# Editing a minibinder against a YybH family protein

The target is a YybH family protein from Arcobacteraceae.

Target sequence: MKYYNESIINDFKQYTLAWIESFNKGDVEACINAYVDDAVMIVKNVGEFKGKKEISDFLNETTKAAKHIEYSNTNIKVIDEKTVHLDSDWKMNIAEGIITLEEWVKQEEASWKIVQDEFEILKQY

Starting binder: SPPAPGEIPPEQLPEQAQRLLRLLRDSLRRLERDPRNRRLREDARRAAERVLDFFARHGGLFDGEPEQAARAAYARQAGQFFSILAEN

Modelled complex:
């Protein structure tokens, strides 16, 4: 199991790095496409969004001002061969906060996609 | 048949959703003018919760374009709320 976890993490982490790169390039469509159709996003004290359409509307609005995101203190936990959980600090041009949970699931076509995403703002600049 | 006492008739659900969304929009406009005001932030949070609770109770009961439009408006307004909090 330990070697499977390292292999799974190495396979997975390129997807979260690609998401960050897409966000920082302003490629909002690529960010949206990382979610499964029935994904759930929870933004603490702001709202909850069920389905890719609602998540898209939220991201299109927030990315008008929110740019240049960095993760730090990132933890990745393998739940099983096709499921990982991520938590992290995040920081962007206007604010910082935490990702309390991202659940990513490996799809049948071998890509990893977000099934659930939960985060909050801790401090604004 | 008439709805039970206290129930919102299905044909009124789109208008009720839009009323809650207008209340959220108005709370965000007030917050935008004074973004660090803790009471205004709490008012906006509660207005967003009321929309979310409405969808939890009545989602699927006014399907189609009216529900899609209301959910899209909610997601955009919640994005505005996030941005106000993040910028201030």

Every structure and outcome here is a computed prediction, with no measured affinity behind it.

## The binder's tail and third helix

Problem: In round 1, imagine a binder differing from the starting design only by Asn88→Gln. How would its affinity compare?

Solution: Predicted affinity is lower. The binder's terminal Asn88 only grazes target Gln124, yet lengthening it by one carbon leaves no reliable pose. So faint a contact does not explain the loss.

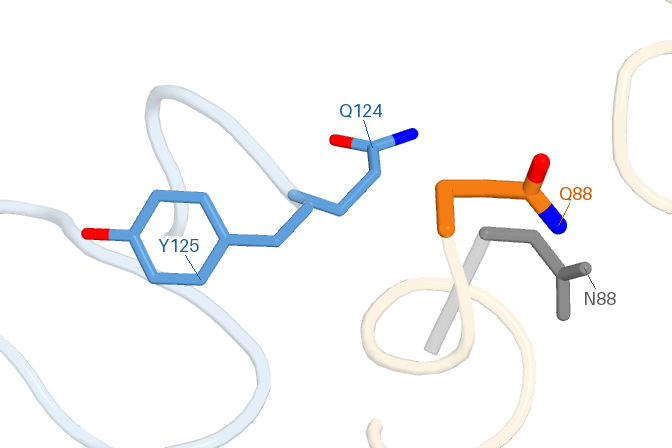
Asn88→Gln overlaid on the earlier pose near target Gln124 and Tyr125, with the old side chain gray, the new one orange and target residues blue. Dashes in these pictures mark polar contacts in a single prediction; the text counts only contacts that most of the models share.

Problem: Is round 2's Phe82→Leu + Ser83→Ala affinity-enhancing, affinity-reducing or neutral?

Solution: Strongly affinity-reducing, by prediction. Binder Phe82 rests among target Val43, Phe58, Thr62, Phe119 and Ile121, while Ser83 brushes Glu61 and Thr62. The variant has no dependable placement. Shrinking both side chains may underfill this largely hydrophobic patch.

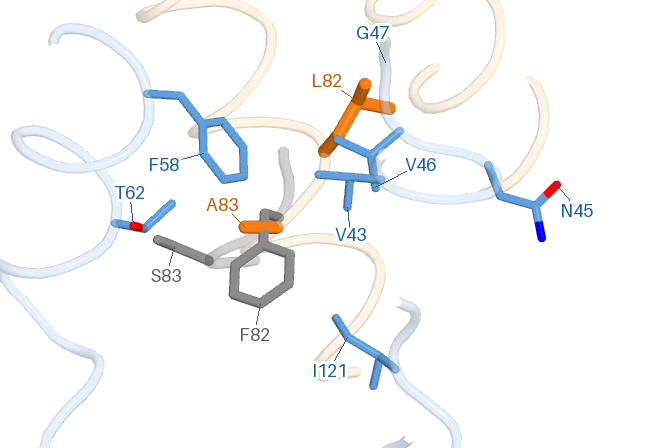
Phe82→Leu + Ser83→Ala overlaid near target Val43, Phe58, Thr62 and Ile121.

Problem: Which direction does binding move with Arg71→Met + Ala78→Lys in round 3?

Solution: Sharply downward in the prediction. Binder Arg71 forms a salt bridge with target Glu54, and Ala78 lies against target Phe49. Methionine cannot keep that bridge, and lysine brings length and charge to an aromatic surface. Either could explain why no convincing pose emerges.

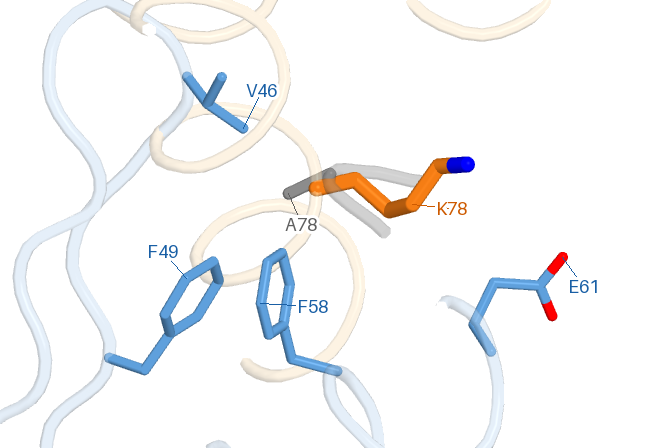
Ala78→Lys overlaid near target Val46, Phe49, Phe58 and Glu61.

## The edges of the interface

Problem: For round 4, should we prioritize Ala48→Arg + Ser83→Ala?

Solution: Yes, predicted binding rises greatly. On the binder's second helix, Ala48 skims target Val46, and arginine skims Asn45 too. Binder residue 83 trades a light touch on target Thr62 for one on Ala65.

The larger change is a shifted pose. Binder Tyr74 gains a hydrogen bond to the target's Val46 backbone, and binder Arg76 gains a salt bridge to Asp57, though it also nears the positive Lys53. Binder Arg45, Leu52 and Arg71 lose, respectively, packing on target Asn45, packing on Glu48 and the Glu54 bridge. The new seating may explain the gain, but neither edit can claim it alone. Both enter the working design.

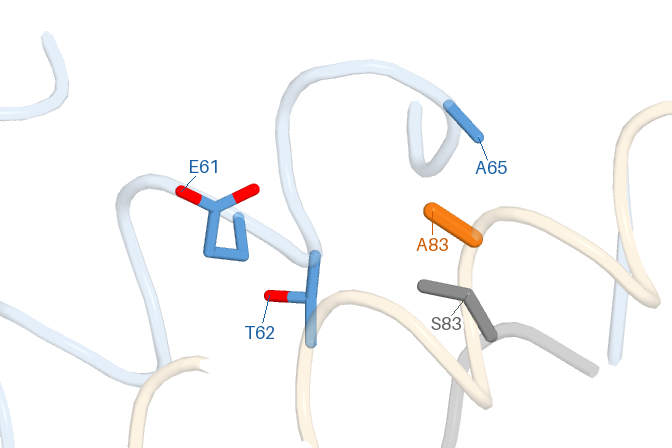
Ser83→Ala beside target Glu61, Thr62 and Ala65.

Problem: Will the target be bound less tightly after round 5's Gln80→Glu + Ala86→Ser?

Solution: Yes, less tightly, as modelled. Binder Gln80 packs against target Glu61, so glutamate puts two negative charges close together. Binder Ser86 keeps alanine's contact with target Ile94 but offers a hydroxyl to a hydrocarbon. Both mismatches plausibly contribute.

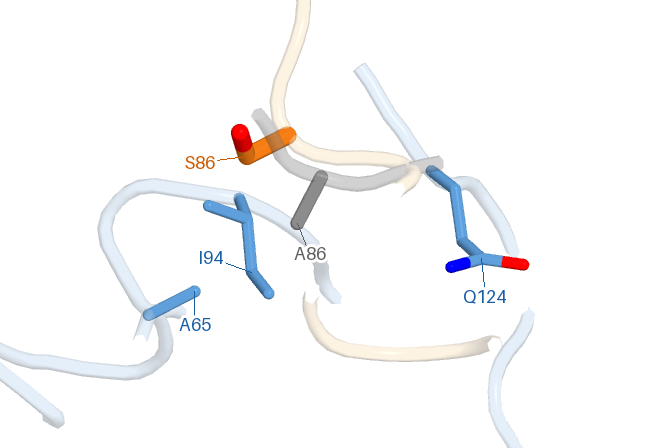
Ala86→Ser near target Ala65, Ile94 and Gln124.

Problem: In round 6, imagine changing only Ile84→Leu. How would affinity compare with the working design's?

Solution: Predicted affinity is higher. Neither side chain touches the target consistently, but binder Phe82 gains packing against target Met92. Leucine generally suits helices better than isoleucine, so it may help indirectly by settling the third helix. Leu84 joins the working design.

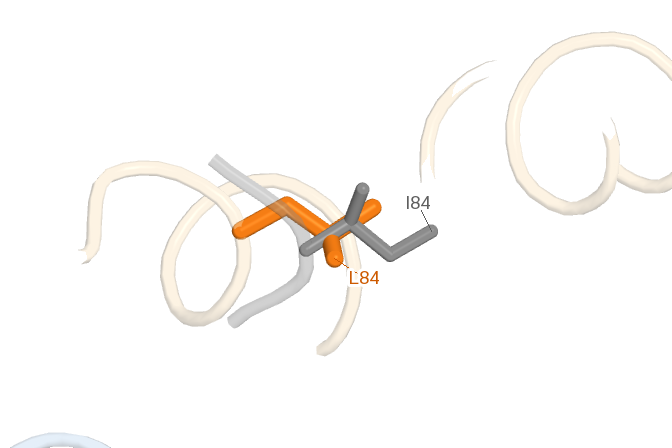
Ile84→Leu, with no target residue close enough to draw.

## Around the target's Val46, Phe49 and Glu54

Problem: How would you classify round 7's Ala75→Gly + Ala83→Asp: enhancing, reducing or neutral?

Solution: Strongly reducing for predicted affinity. Binder Ala75 nestles against target Phe49, Glu54 and Asp57, and Ala83 lightly meets Glu61, Thr62 and Ala65. The variant finds no reliable pose. Glycine removes a packing methyl and may loosen the helix, while aspartate may repel target Glu61.

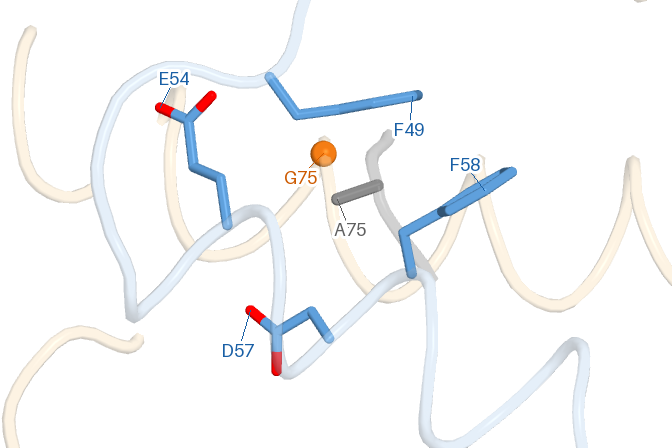
Ala75→Gly overlaid near target Phe49, Glu54, Asp57 and Phe58.

Problem: Which way does Arg48→Tyr + Ala72→Val move binding in round 8?

Solution: Far downward, as computed. In the working design, binder Arg48 now leans on target Val46, and Ala72 just reaches target Lys53 and Asp57. A stiff ring and a branched side chain may fit these margins poorly, but with the placement uncertain we cannot separate their effects.

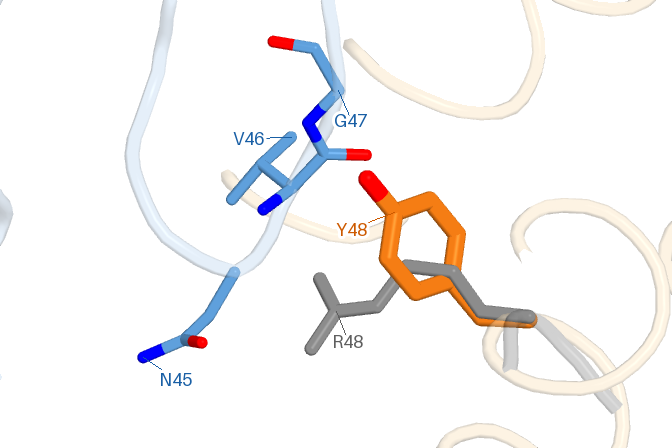
Arg48→Tyr overlaid near target Asn45, Val46 and Gly47.

Problem: Does round 9's Arg71→Lys + Ala75→Leu deserve priority?

Solution: No, predicted binding falls steeply. Despite the nearby positive charge of target Lys50, binder Arg71 here bridges to Glu54 again and hydrogen-bonds to the Glu48 backbone. Lysine keeps the charge but has less reach and fewer donor groups. Leucine may also crowd Ala75's niche beside target Phe49. No trustworthy pose results.

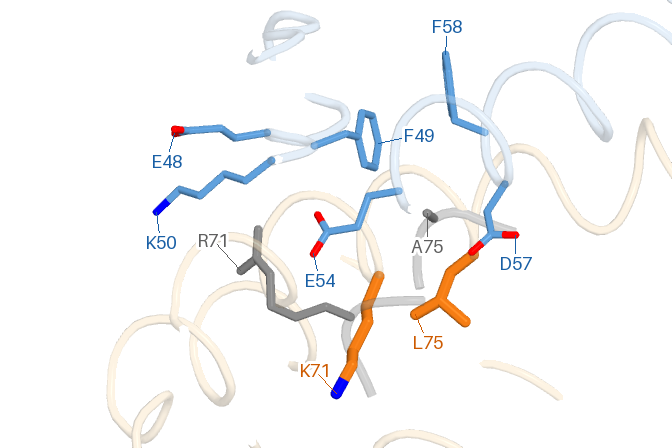
Arg71→Lys + Ala75→Leu overlaid near target Glu48, Phe49, Lys50 and Glu54.

Problem: Will the target be held less tightly after Arg48→Ser + Ala75→His in round 10?

Solution: Yes, much less tightly in the model, which cannot settle on a placement. Serine may be too short to preserve binder Arg48's packing on target Val46. Histidine puts a ring where a methyl fits among target Phe49, Glu54 and Asp57.

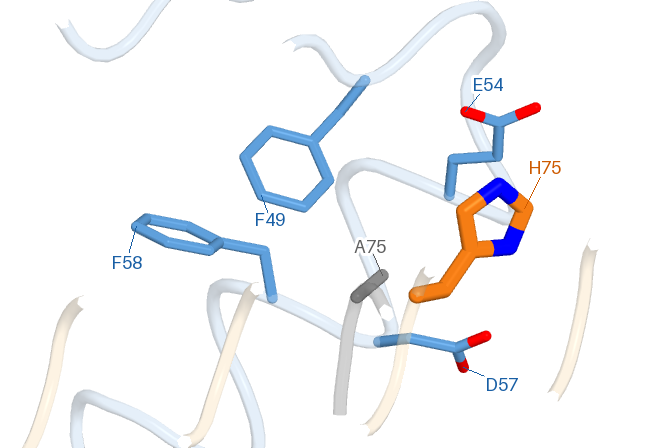
Ala75→His beside target Phe49, Glu54, Asp57 and Phe58.

Problem: For round 11, picture the working design with Ala75→Tyr + Gln80→His. How does its affinity compare?

Solution: Predicted affinity is far lower, and the pose is unresolved. Tyrosine probably overfills the same niche, while histidine may disturb binder Gln80's packing on target Glu61. Smaller and larger replacements alike suggest that alanine suits position 75, although each came with a second edit.

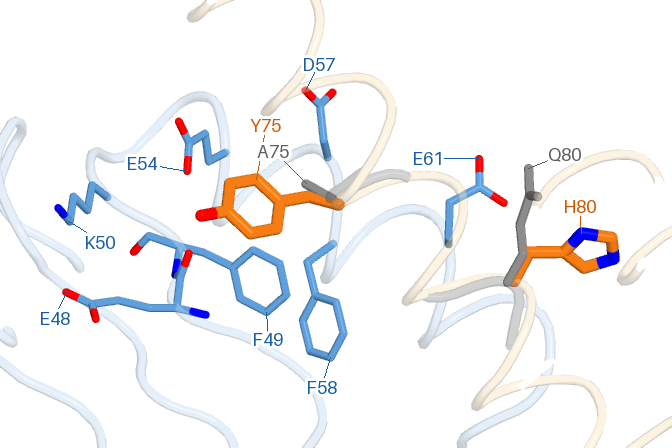
Ala75→Tyr + Gln80→His overlaid near target Phe49, Glu54, Asp57 and Glu61.

Problem: Is Arg48→Lys + Arg71→Val, in round 12, enhancing, reducing or neutral?

Solution: Heavily reducing for computed affinity, with no credible pose. Lysine resembles the binder arginine lying against target Val46. Valine, however, can supply neither the salt bridge to target Glu54 nor the side-chain hydrogen bond to the Glu48 backbone, making it the likelier cause.

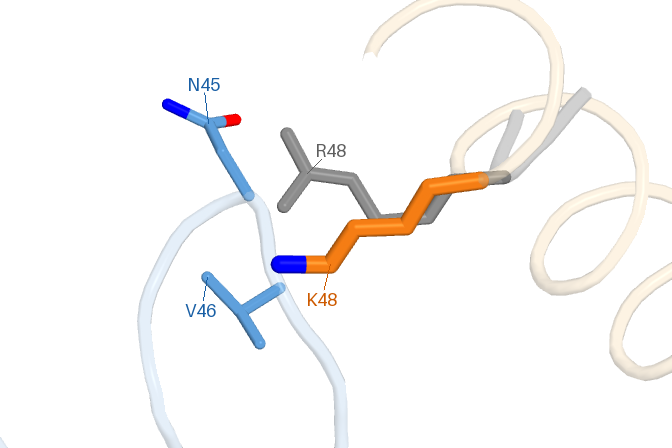
Arg48→Lys overlaid near target Asn45 and Val46.

## The patch around the target's Phe58 and Thr62

Problem: Where does binding go with Phe82→Leu + Ala83→Val in round 13?

Solution: Upward, by prediction. Binder Phe82 contacts target Thr62, Met92, Ile94 and Ile121. Leucine keeps Ile121, picks up Val46 and Phe58, and hydrogen-bonds through its backbone to Gln124. Binder Val83 turns alanine's glancing contacts with target Thr62 and Ala65 into real packing.

Why does Leu82 fare differently than in round 2? A larger neighbor may make up for its lost bulk, though the binder now also carries Arg48 and Leu84. Both new edits pass into the working design.

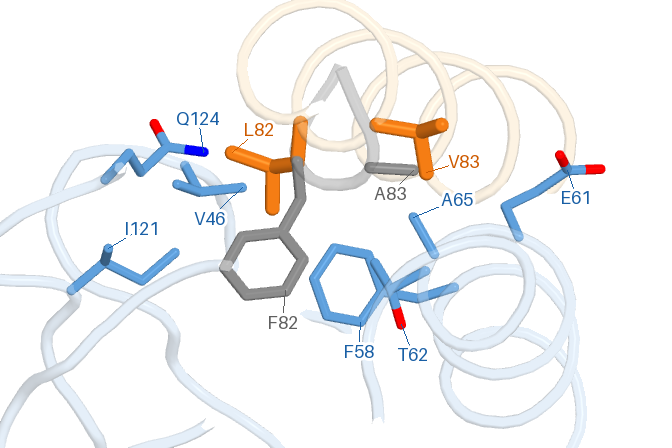
Phe82→Leu + Ala83→Val among target Val46, Phe58, Thr62, Ala65, Ile121 and Gln124.

Problem: Should we prioritize Val83→Leu in round 14?

Solution: No, predicted binding falls. Leucine meets the same target Thr62 and Ala65 as valine, and binder Arg76 even gains packing on target Glu61. Those contacts do not explain the decline; valine's compact shape may simply fit better.

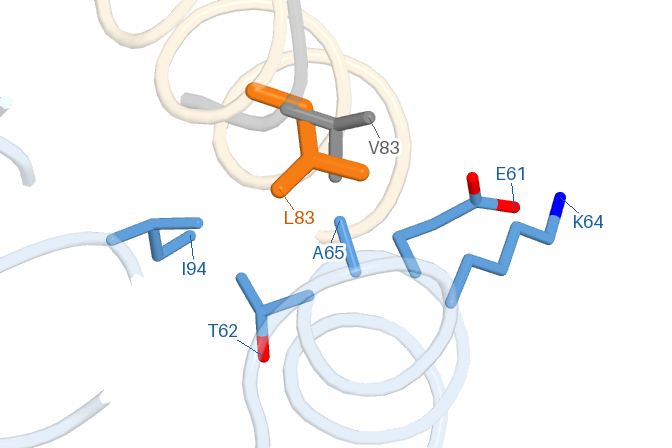
Val83→Leu near target Glu61, Thr62 and Ala65.

Problem: Does round 15's Tyr74→Trp + Ala86→Ile leave the target less tightly bound?

Solution: Yes, much less tightly, as predicted. Tryptophan still packs on target Phe49 but loses tyrosine's hydrogen bond to the Val46 backbone. Binder Ile86 reaches beyond target Ile94 to Ala95, Ile121 and Gln124, while binder Leu82 loses its bond to Gln124.

Binder Arg48 gains a hydrogen bond to the target's Asn45 backbone, and Arg71 recovers its Glu54 bridge, absent from the current working design. The added contacts apparently cannot compensate, perhaps because the extra bulk disturbs the helix's seating.

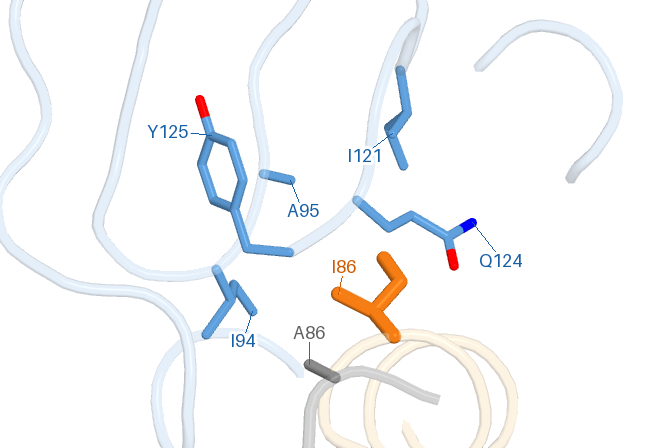
Ala86→Ile near target Ile94, Ala95, Ile121 and Gln124.

## The target's strand and the far end of the site

Problem: In round 16, suppose the working design differs only by Leu52→Ile + Ala78→Ser. How would affinity compare?

Solution: Predicted affinity is far lower. Binder residue 52 still packs on target Val46, and residue 78 on Phe49 and Phe58, but serine's hydroxyl probably suits those rings poorly. Binder Arg71 gains bonds to target Glu54 and the Glu48 backbone, while the binder loses Tyr74's bond to Val46 and Arg76's bridge to Asp57.

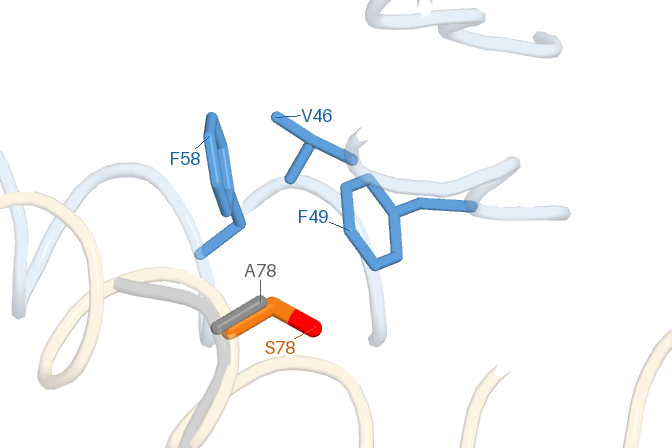
Ala78→Ser beside target Val46, Phe49 and Phe58.

Problem: Classify round 17's Arg48→Gln + Leu52→Thr: enhancing, reducing or neutral?

Solution: Reducing, in predicted affinity. Binder Arg48 only skims target Asn45 and Val46 here, and Leu52 packs on Val46. Both replacements hydrogen-bond to the Val46 backbone, and threonine keeps the packing. However, binder Tyr74 switches its bond from Val46 to target Glu48, and Arg76 loses Asp57 as Arg71 regains Glu54. The new polar groups may displace a more useful arrangement.

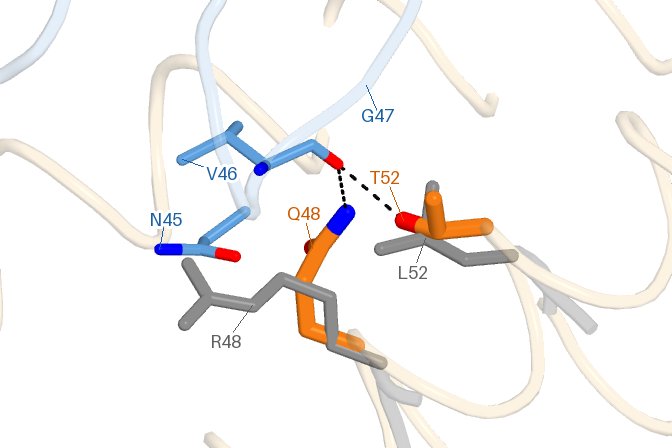
Arg48→Gln + Leu52→Thr beside target Asn45, Val46 and Gly47.

Problem: Which direction does binding take with Val83→Ile + Leu85→Trp in round 18?

Solution: Steeply downward in the model. Isoleucine retains valine's contacts with target Thr62 and Ala65, but tryptophan only grazes target Gln124, where leucine packs. Binder Arg48 gains a bond to the target's Asn45 backbone. Both larger side chains may fit less well, and their shares of the loss are unknown.

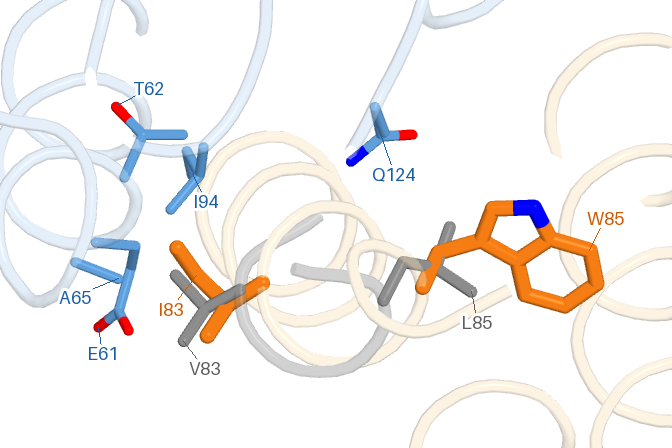
Val83→Ile + Leu85→Trp near target Thr62, Ala65 and Gln124.

## What the target wants

The best design comes from round 13 and carries Ala48→Arg + Phe82→Leu + Ser83→Val + Ile84→Leu. Its interface is confidently modelled, and its predicted binding far exceeds the starting design's.

Final binder: SPPAPGEIPPEQLPEQAQRLLRLLRDSLRRLERDPRNRRLREDARRARERVLDFFARHGGLFDGEPEQAARAAYARQAGQFLVLLAEN

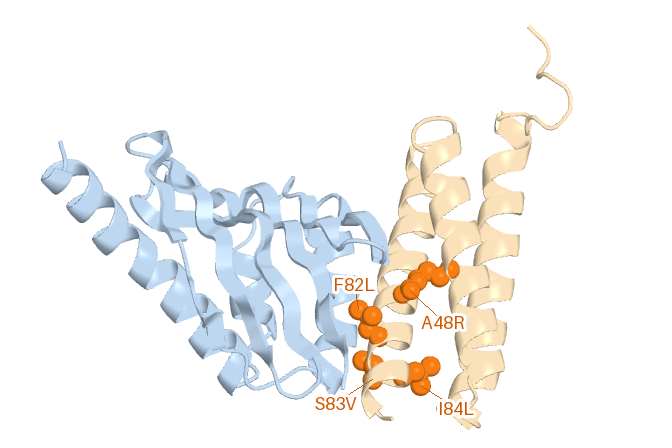
The whole final complex, with the target pale blue, the binder pale orange and side chains that differ from the start as orange spheres.

The predictions favor a closely seated third helix, with binder Ala75 and Ala78 against target Phe49. They favor moderate hydrophobic side chains further along: Leu82 on target Val46, Phe58 and Ile121, Val83 on Thr62 and Ala65, and Leu85 on Gln124, followed by a small Ala86 on Ile94. Binder Leu84 appears to help indirectly.

Around this core, they favor binder Tyr74 bonded to the target's Val46 backbone, Arg76 paired with Asp57, Arg71 beside Glu54 and a neutral Gln80 against Glu61. The binder's second helix contributes Leu52 and, more lightly, Arg48 near target Val46.

They disfavor replacing the binder's Ala75, polar groups at 78 or 86, acids facing target Glu61 and side chains larger than valine at 83. Most of these lessons come from paired edits and remain inferences. Throughout, extra contacts alone are a poor guide to predicted binding, and a close fit appears to matter more.